Reading an antibody interface with a bacterial DUF3791 domain-containing protein

How does an antibody grip a mostly helical surface where glutamates, lysines and arginines lie among tyrosines and small hydrophobic patches? Covering a charged group strips away its water, a cost that new interactions must repay. That is the problem posed by this site on a bacterial DUF3791 domain-containing protein.

Target sequence: MKEALEKKNTNRELEFTIFCIESLAEALHQDGATVYQALSREKNLIQNYIIPEYEVLHTQGKDYIVEELLRVMKDWGISL

Starting antibody Fv: VH: QVQLQESGPGLVKPSQTLSLTCSFSGFSSSSNGVSMGWIRQPSGKGLEWLAYIGAIGLISYNPSLKSRLTISKDTSKNQVSLKITSVTAADTAVYFCARMADAAFEYWGQGTLVTVSS VL: DIQMTQSTSSLSASVGDRVTITCRASQRIDDKFAWYQQKPGKAVKLLIFYTSNLQSGVPSRFSGSGSGTDYTLTISSLQQEDFATYFCQQVSGRVITFGQGTKLEIK

Co-folded model of the target and the binder:
């Protein structure tokens, strides 16, 4: 049970990251691969922001998440 | 082992600012590793969520109280703090800090009573 | 804001009883739902998270279920130590809300 729950929590973070990428891709009129590459490059917004702030972010609605990630991308100098 | 301890003033006069601190330890280390929240409970009543702050510092406030609340975190001291401005008797409660994980408050402190009285 | 209603404020039961405590959301919510136990003079204890997941160290007689607007906590065989107040909690959007509580008393 505990191991399965821990794997489920890891899967929830992965599912949420995919949701973030797809939601940004929709908002930016870009494909998911382009967004993924931009978020994975040197600054690695996925590993250094999305995953660490998962507990706050995953409770928010889609519009809030997109606005917040766009703000962070701007602040971190990430462009497509 | 996980430990959370609230510290507060006990008694505050109306219109003043209430300041609370939570010291926490025993969580897996990472440089910004712990999401924390504040909840209060007036005597004989239910629980009211106040705010939480994420591992890096992303904040969410209870919208009904947002204008009066400030949450902050000092990661070097493993402390999270809450301020509530312009207090009234309605702010008399036991105040809890708690670790947030999996969309729930996983570990709670024992609480600290704050009384607002003239 | 989403309101959480625990329609029963107080419930009397005997050791060994099966008890169900209910919580209703004012609109549909997702699975980010939790149950807590509070005893006088004690820290609040998480029982159930993500609707049905049992927190580590919580006895298996506790279970949670629900979807949409209707959620339940079940205690399959009440023990002496289970007499307490039980709260539900949801997270949706930017807001966390708790139910008003159900006090479980000895009959």
């Amino acid at each position: 049970m505990k191991e399965a729950l821990e794997k489920k929590n890891t899967n929830r973070e992965l599912e949420f990251t995919i949701f973030c990428i797809e939601s940004l891709a929709e908002a930016l009129h870009q494909d998911g691969a382009t967004v993924y590459q931009a978020l994975s490059r040197e600054k690695n917004l996925i590993q250094n922001y999305i995953i660490p702030e998962y507990e706050v972010l995953h409770t928010q609605g889609k519009d809030y998440i997109v606005e917040e990630l766009l703000r962070v991308m701007k602040d971190w100098g990430i462009s497509l | 082992q996980v430990q959370l301890q609230e510290s507060g003033p006990g008694l505050v006069k109306p219109s003043q600012t209430l300041s609370l601190t939570c010291s926490f330890s025993g969580f897996s280390s990472s440089s910004n590793g712990v999401s924390m929240g504040w909840i209060r409970q007036p005597s004989g009543k239910g629980l009211e969520w106040l705010a939480y702050i994420g591992a890096i510092g992303l904040i969410s406030y209870n919208p009904s109280l947002k204008s009066r609340l400030t949450i902050s975190k000092d990661t070097s001291k493993n402390q999270v703090s809450l301020k509530i401005t312009s207090v009234t008797a309605a702010d008399t409660a036991v105040y809890f800090c708690a670790r947030m994980a999996d969309a729930a408050f996983e570990y709670w402190g024992q609480g600290t009573l704050v009384t607002v009285s003239s | 804001d989403i309101q959480m209603t625990q329609s029963t404020s107080s419930l009397s039961a005997s050791v060994g009883d099966r008890v169900t405590i209910t919580c209703r959301a004012s609109q549909r919510i997702d699975d980010k739902f939790a149950w807590y136990q509070q005893k006088p003079g004690k820290a609040v204890k998480l029982l159930i998270f993500y609707t049905s997941n049992l927190q580590s160290g919580v006895p298996s007689r506790f279970s949670g279920s629900g979807s949409g607007t209707d959620y339940t906590l079940t205690i399959s065989s009440l023990q002496q130590e289970d007499f307490a107040t039980y709260f539900c909690q949801q997270v949706s959007g930017r807001v966390i809300t708790f139910g008003q509580g159900t006090k479980l008393e000895i009959k």

Every structure and binding outcome here is predicted by computation, and none is measured. Antibody residues are marked HC (heavy chain) or LC (light chain), and unmarked residues are the target's. Numbering runs sequentially along each chain. Each variant is built on and compared with the current lead, initially the starting Fv.

HC Ile53 grazes Val56, HC Ile56 rests on Tyr49, Pro52 and Glu53, and HC Leu58 covers Glu53, Val56 and Leu57. Is HC I53Q/I56K/L58H a good or bad idea for binding? Bad: predicted binding drops sharply, and no reliable pose emerges. Losing hydrophobic packing is a plausible cause, though no single swap can be blamed.

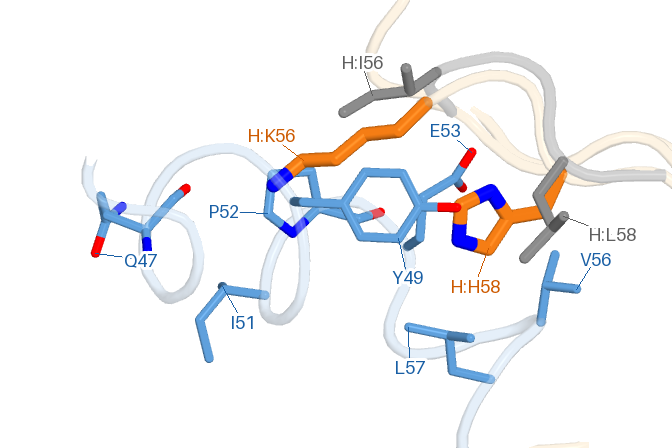
HC L58H and I56K near Tyr49, Glu53 and Val56, with old side chains gray, new ones orange and target residues blue. Dashes in these pictures mark polar contacts in a single prediction; the text counts only contacts that most of the models share.

HC Ala55 hydrogen-bonds to Glu53 through its backbone, and LC Asn53 touches Leu5. Weaker or stronger with HC A55L and LC N53Q? Much weaker, by prediction. The complex cannot be placed with confidence, perhaps because leucine crowds the backbone's approach to Glu53.

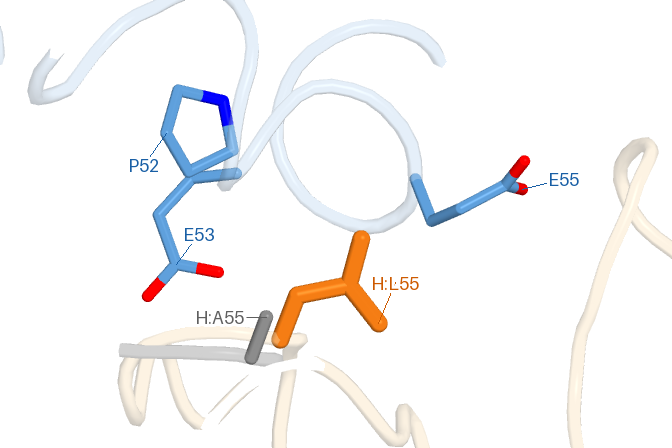
HC A55L beside Pro52, Glu53 and Glu55.

HC Asn32 has no steady contact, while the backbones of HC Gly57 and HC Ala103 bond to Glu53 and Glu55 respectively. Would HC N32R/G57R/A103G disrupt binding? No, predicted binding improves, and this becomes the current lead. HC Arg32 forms salt bridges with Glu13 and Glu55, and HC Arg57 with Glu68 and Asp75, despite nearby Arg71. HC Gly103 makes only glancing contact. Charge pairing probably drives the gain, though neither arginine is tested alone.

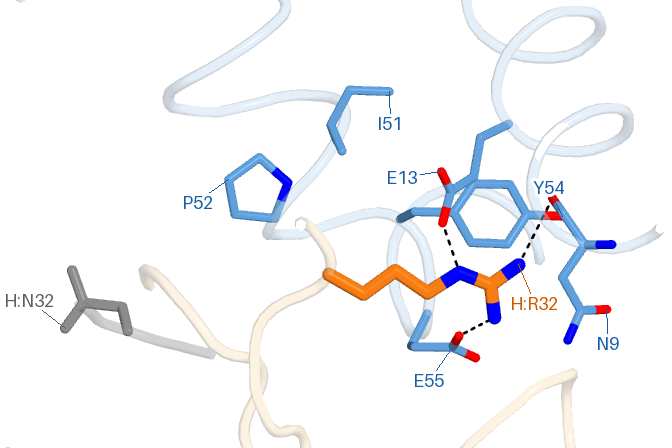
HC N32R among Asn9, Glu13, Tyr54 and Glu55.

HC Ala55 still offers its backbone to Glu53. Is HC A55G a good or bad idea? Neither, really: modelled binding holds steady, and the lead is unchanged. Glycine keeps that bond and adds one to the Pro52 backbone, but HC Gly33 loses its own bond there, so the changes may cancel.

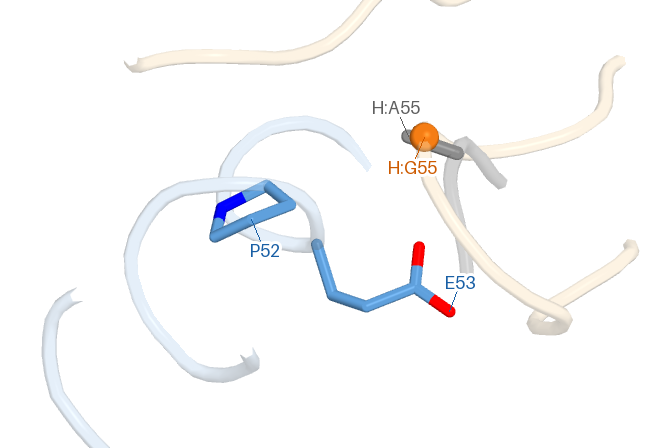
HC A55G beside Pro52 and Glu53.

HC Gly54 skims Glu53 and Val56, the HC Asp102 backbone bonds to Glu55, and LC Tyr50 contacts Arg12 and His58. Weaker or stronger with HC G54Q/D102F and LC Y50W? Far weaker in the prediction, with no dependable pose. All three side chains grow, which suggests crowding.

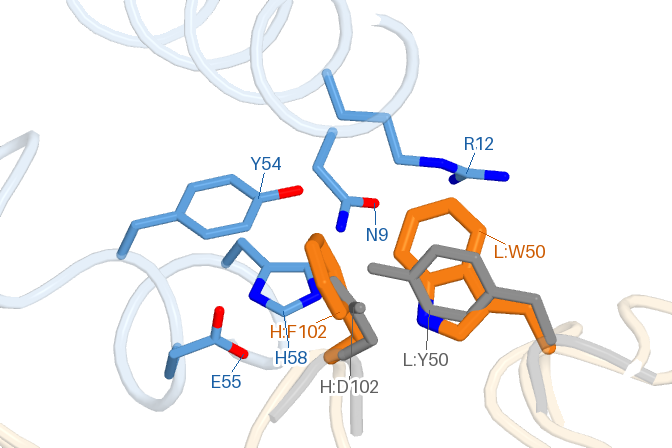
HC D102F and LC Y50W near Arg12, Glu55 and His58.

HC Arg32 pairs with Glu13 and Glu55, while the HC Gly33 and HC Ala55 backbones bond to Pro52 and Glu53. Would HC R32Y/G33S/A55G disrupt binding? Yes, computed binding falls. HC Tyr32 lies against Pro52 without the salt bridges, and HC Ser33 has no lasting contact. Since HC A55G alone is neutral, the other swaps are the likelier cause.

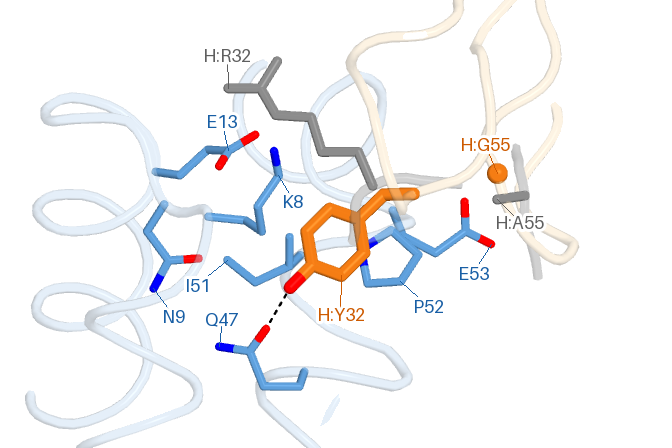
HC R32Y and A55G near Glu13, Pro52 and Glu53.

HC Gly54 sits just within reach of Glu53 and Val56. Good idea or bad: HC G54D? Bad, as predicted binding plunges and no convincing pose remains. Aspartate probably adds both bulk and negative charge too close to Glu53, and the loop may also need glycine's flexibility.

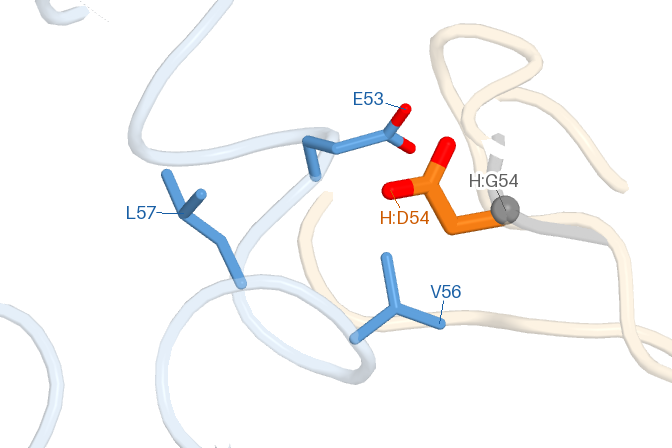
HC G54D beside Glu53, Val56 and Leu57.

The HC Ala55 and HC Asp102 backbones bond to Glu53 and Glu55, and HC Gly103 brushes Glu55, His58 and Thr59. Weaker or stronger with HC A55I/D102S/G103R? Much weaker, the model predicts. The pose is uncertain, but isoleucine and arginine may not fit where small residues sat.

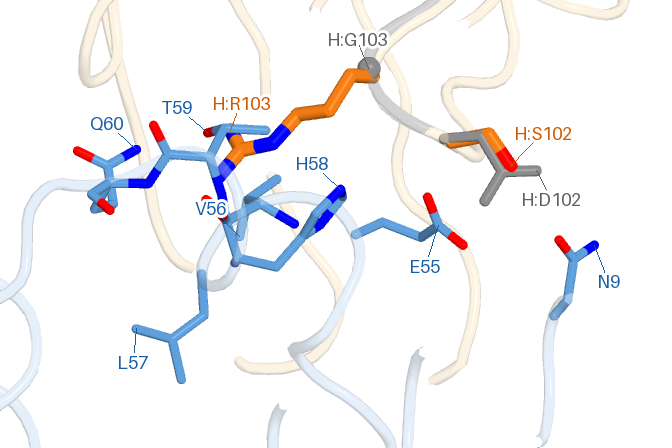
HC D102S and G103R near Glu55, His58 and Thr59.

In the current lead, LC Asn53 only grazes Lys8 and Arg12. Would LC N53F disrupt binding? No, it enhances predicted binding and is carried forward. The ring settles against Lys8, probably using the hydrocarbon stretch of the lysine side chain as a nonpolar surface.

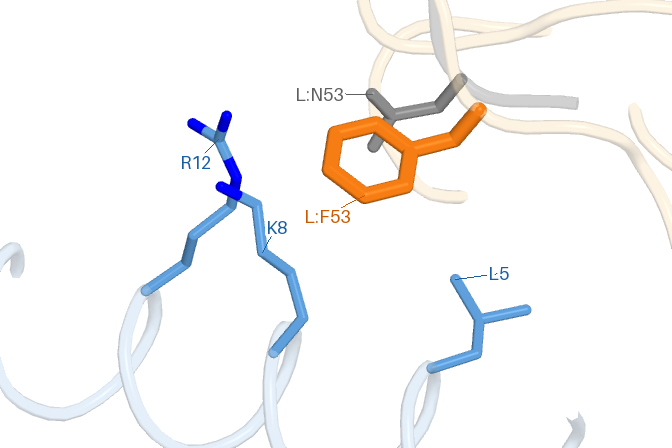
LC N53F beside Leu5, Lys8 and Arg12.

HC Ala101 lightly touches Glu55, and LC Arg94 leans on Tyr64. Is HC A101S with LC R94T a good or bad idea? Good: predicted affinity rises, and both swaps join the lead. Neither new side chain makes much contact, so the cause is unclear. Elsewhere, HC Ser35 now meets Glu55 and LC Phe53 reaches Leu5, suggesting a subtle resettling.

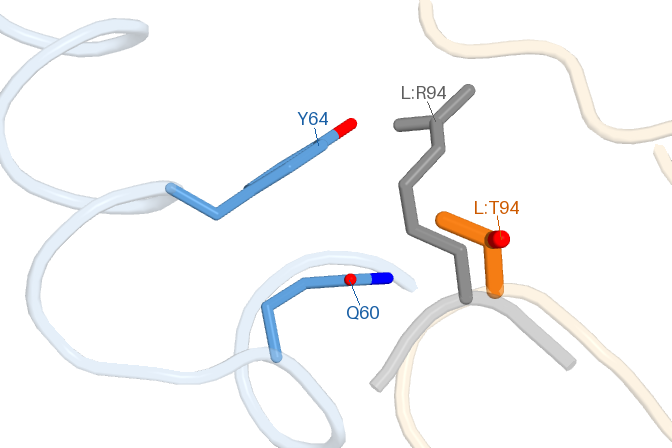
LC R94T beside Gln60 and Tyr64.

HC Ser101 skims Glu55, and HC Asp102 bonds to it through the backbone despite their like charges. Weaker or stronger with HC S101N/D102K? Far weaker, as modelled. Asparagine packs against Glu55 and lysine keeps the backbone bond, but no salt bridge appears. HC Arg32, HC Gly33 and HC Ser35 each lose a contact, so the swaps may unsettle the neighboring loop.

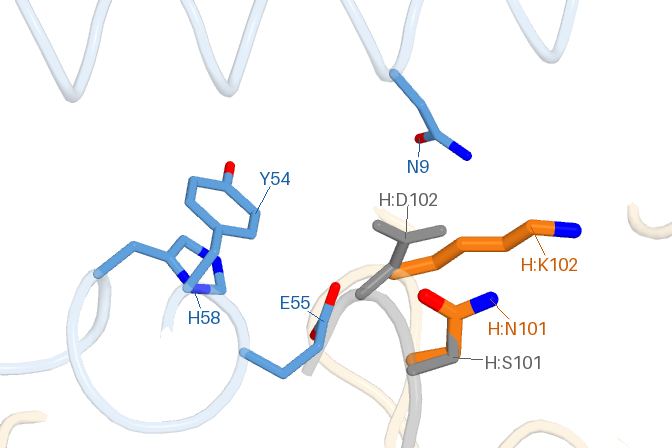
HC D102K and S101N near Asn9, Glu55 and His58.

HC Ser31 brushes Glu13, Ile51 and Pro52, while HC Ser35 and HC Asp102 contact Glu55. Would HC S31N/S35P/D102T disrupt binding? Yes, severely, according to the prediction. Threonine preserves the backbone bond, but asparagine and proline make little contact, and HC Arg32 loses its salt bridge to Glu13. A distorted first heavy-chain loop could be responsible.

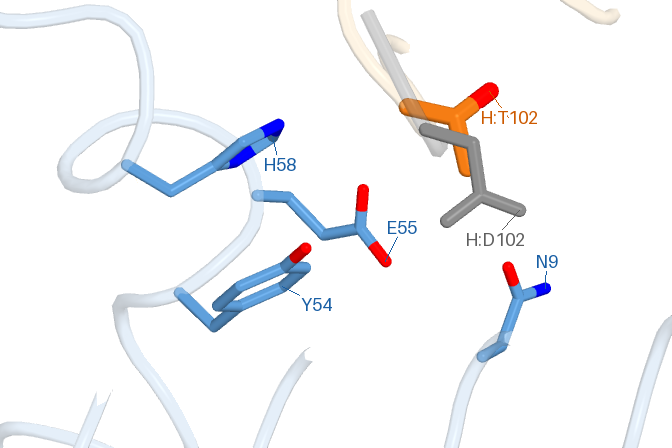
HC D102T near Asn9, Tyr54 and Glu55.

HC Leu58 nestles against Glu53, Val56, Leu57 and Glu68, HC Met100 against Glu55, and LC Phe53 against Leu5 and Lys8. Good idea or bad: HC L58F/M100N with LC F53Q? Bad; expected binding drops steeply, leaving no trustworthy pose. Enlarging one nonpolar residue and making two others polar plausibly spoils the packing.

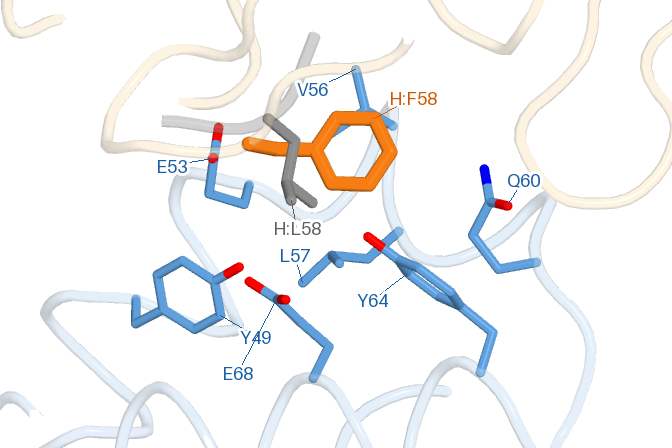
HC L58F among Glu53, Val56, Leu57 and Glu68.

HC Tyr52 covers Val56, HC Arg57 bonds to Glu53 by its backbone and pairs with Glu68 and Asp75, and LC Tyr50 hydrogen-bonds to His58. Weaker or stronger with HC Y52F/R57P and LC Y50I? Predicted binding is much weaker, and the pose is unresolved. Proline lacks both the charge and the backbone NH, and isoleucine lacks the hydroxyl, so several losses may combine.

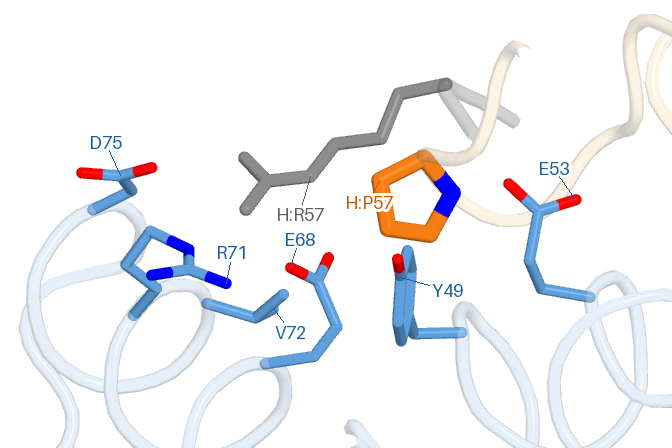
HC R57P near Tyr49, Glu53, Glu68 and Asp75.

HC Met100 lies against Glu55. Would HC M100L disrupt binding? No, computed binding looks undisturbed, and the lead keeps methionine. Leucine makes the same contact, suggesting that either nonpolar side chain fills the space.

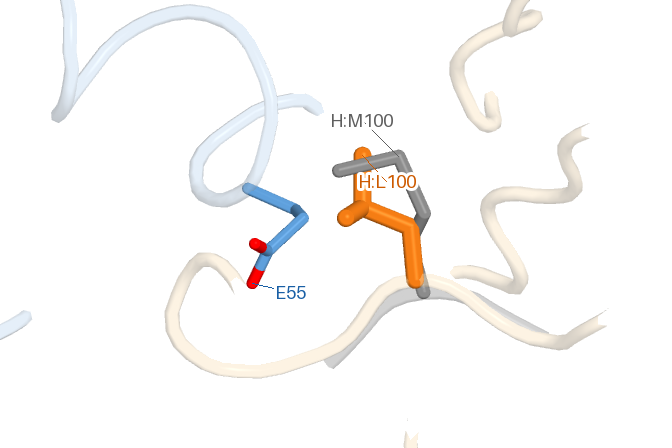
HC M100L beside Glu55.

LC Lys32 rests on His58 and Thr59, LC Phe53 on Leu5 and Lys8, and the LC Gly93 backbone bonds to Thr59 and Gln60. Is LC K32G/F53R/G93S a good or bad idea? Bad: modelled binding falls a long way, with no reliable placement. Possible causes are lost packing, arginine facing Lys8, and serine disturbing the backbone bonds.

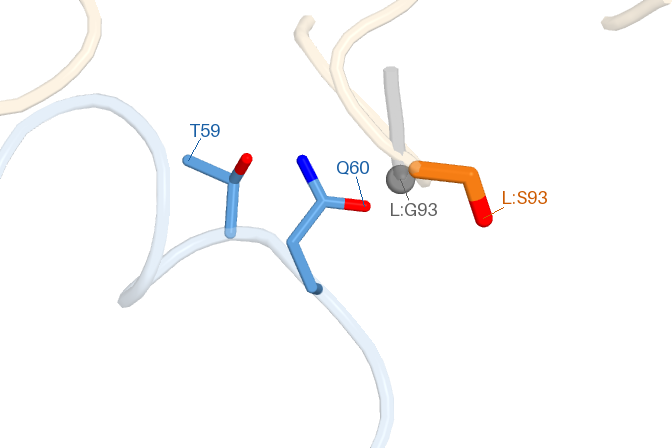
LC G93S beside Thr59 and Gln60.

HC Ser60 has no steady contact, HC Met100 touches Glu55, and the HC Gly103 backbone now bonds to it. Weaker or stronger with HC S60G/M100L/G103A? Stronger, by prediction, making this the current lead. The swapped positions keep the same contacts, while LC Thr94 gains a hydrogen bond to Gln60. HC M100L alone is neutral, so the other swaps may help by adjusting loop shape, but the contacts do not settle this.

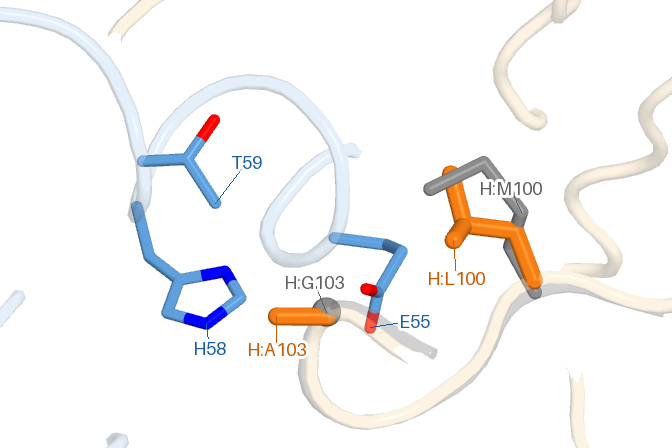
HC G103A and M100L near Glu55, His58 and Thr59.

That variant is the best overall, with a confidently modelled interface and far better predicted binding than the start. It carries HC N32R/G57R/S60G/M100L/A101S and LC N53F/R94T, with HC position 103 back at alanine.

Final sequence: VH: QVQLQESGPGLVKPSQTLSLTCSFSGFSSSSRGVSMGWIRQPSGKGLEWLAYIGAIRLIGYNPSLKSRLTISKDTSKNQVSLKITSVTAADTAVYFCARLSDAAFEYWGQGTLVTVSS VL: DIQMTQSTSSLSASVGDRVTITCRASQRIDDKFAWYQQKPGKAVKLLIFYTSFLQSGVPSRFSGSGSGTDYTLTISSLQQEDFATYFCQQVSGTVITFGQGTKLEIK

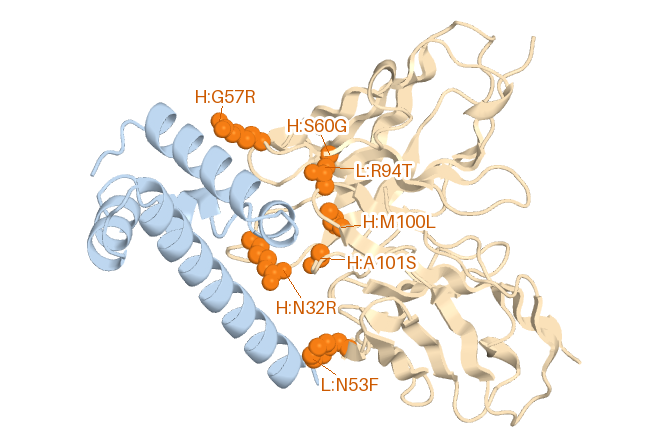
The final complex, with the target pale blue, the binder pale orange and side chains that differ from the start as orange spheres.

What does this target want from a binder? The predictions favor arginines at HC 32 and HC 57, reaching Glu13 and Glu55 on one side and Glu68 and Asp75 on the other. They favor backbone hydrogen bonds to Glu53 from HC 55 to 58, and to Glu55 from HC 102 and 103, with small residues nearby: glycine at HC 54, and glycine or alanine at HC 55 and HC 103. Nonpolar packing comes from HC Tyr52, HC Ile56, HC Leu58 and leucine or methionine at HC 100. In the light chain, LC Phe53 covers Lys8, LC Asp31 pairs with Arg12, LC Tyr50 bonds to His58, and LC Gly93 and LC Thr94 hold Thr59 and Gln60.

The clearest thing to avoid is aspartate at HC 54. Less directly, since the swaps come in groups, the predictions disfavor bulk at the small positions, polar replacements for the packing residues, and replacing HC Asp102, even though it sits beside a like charge.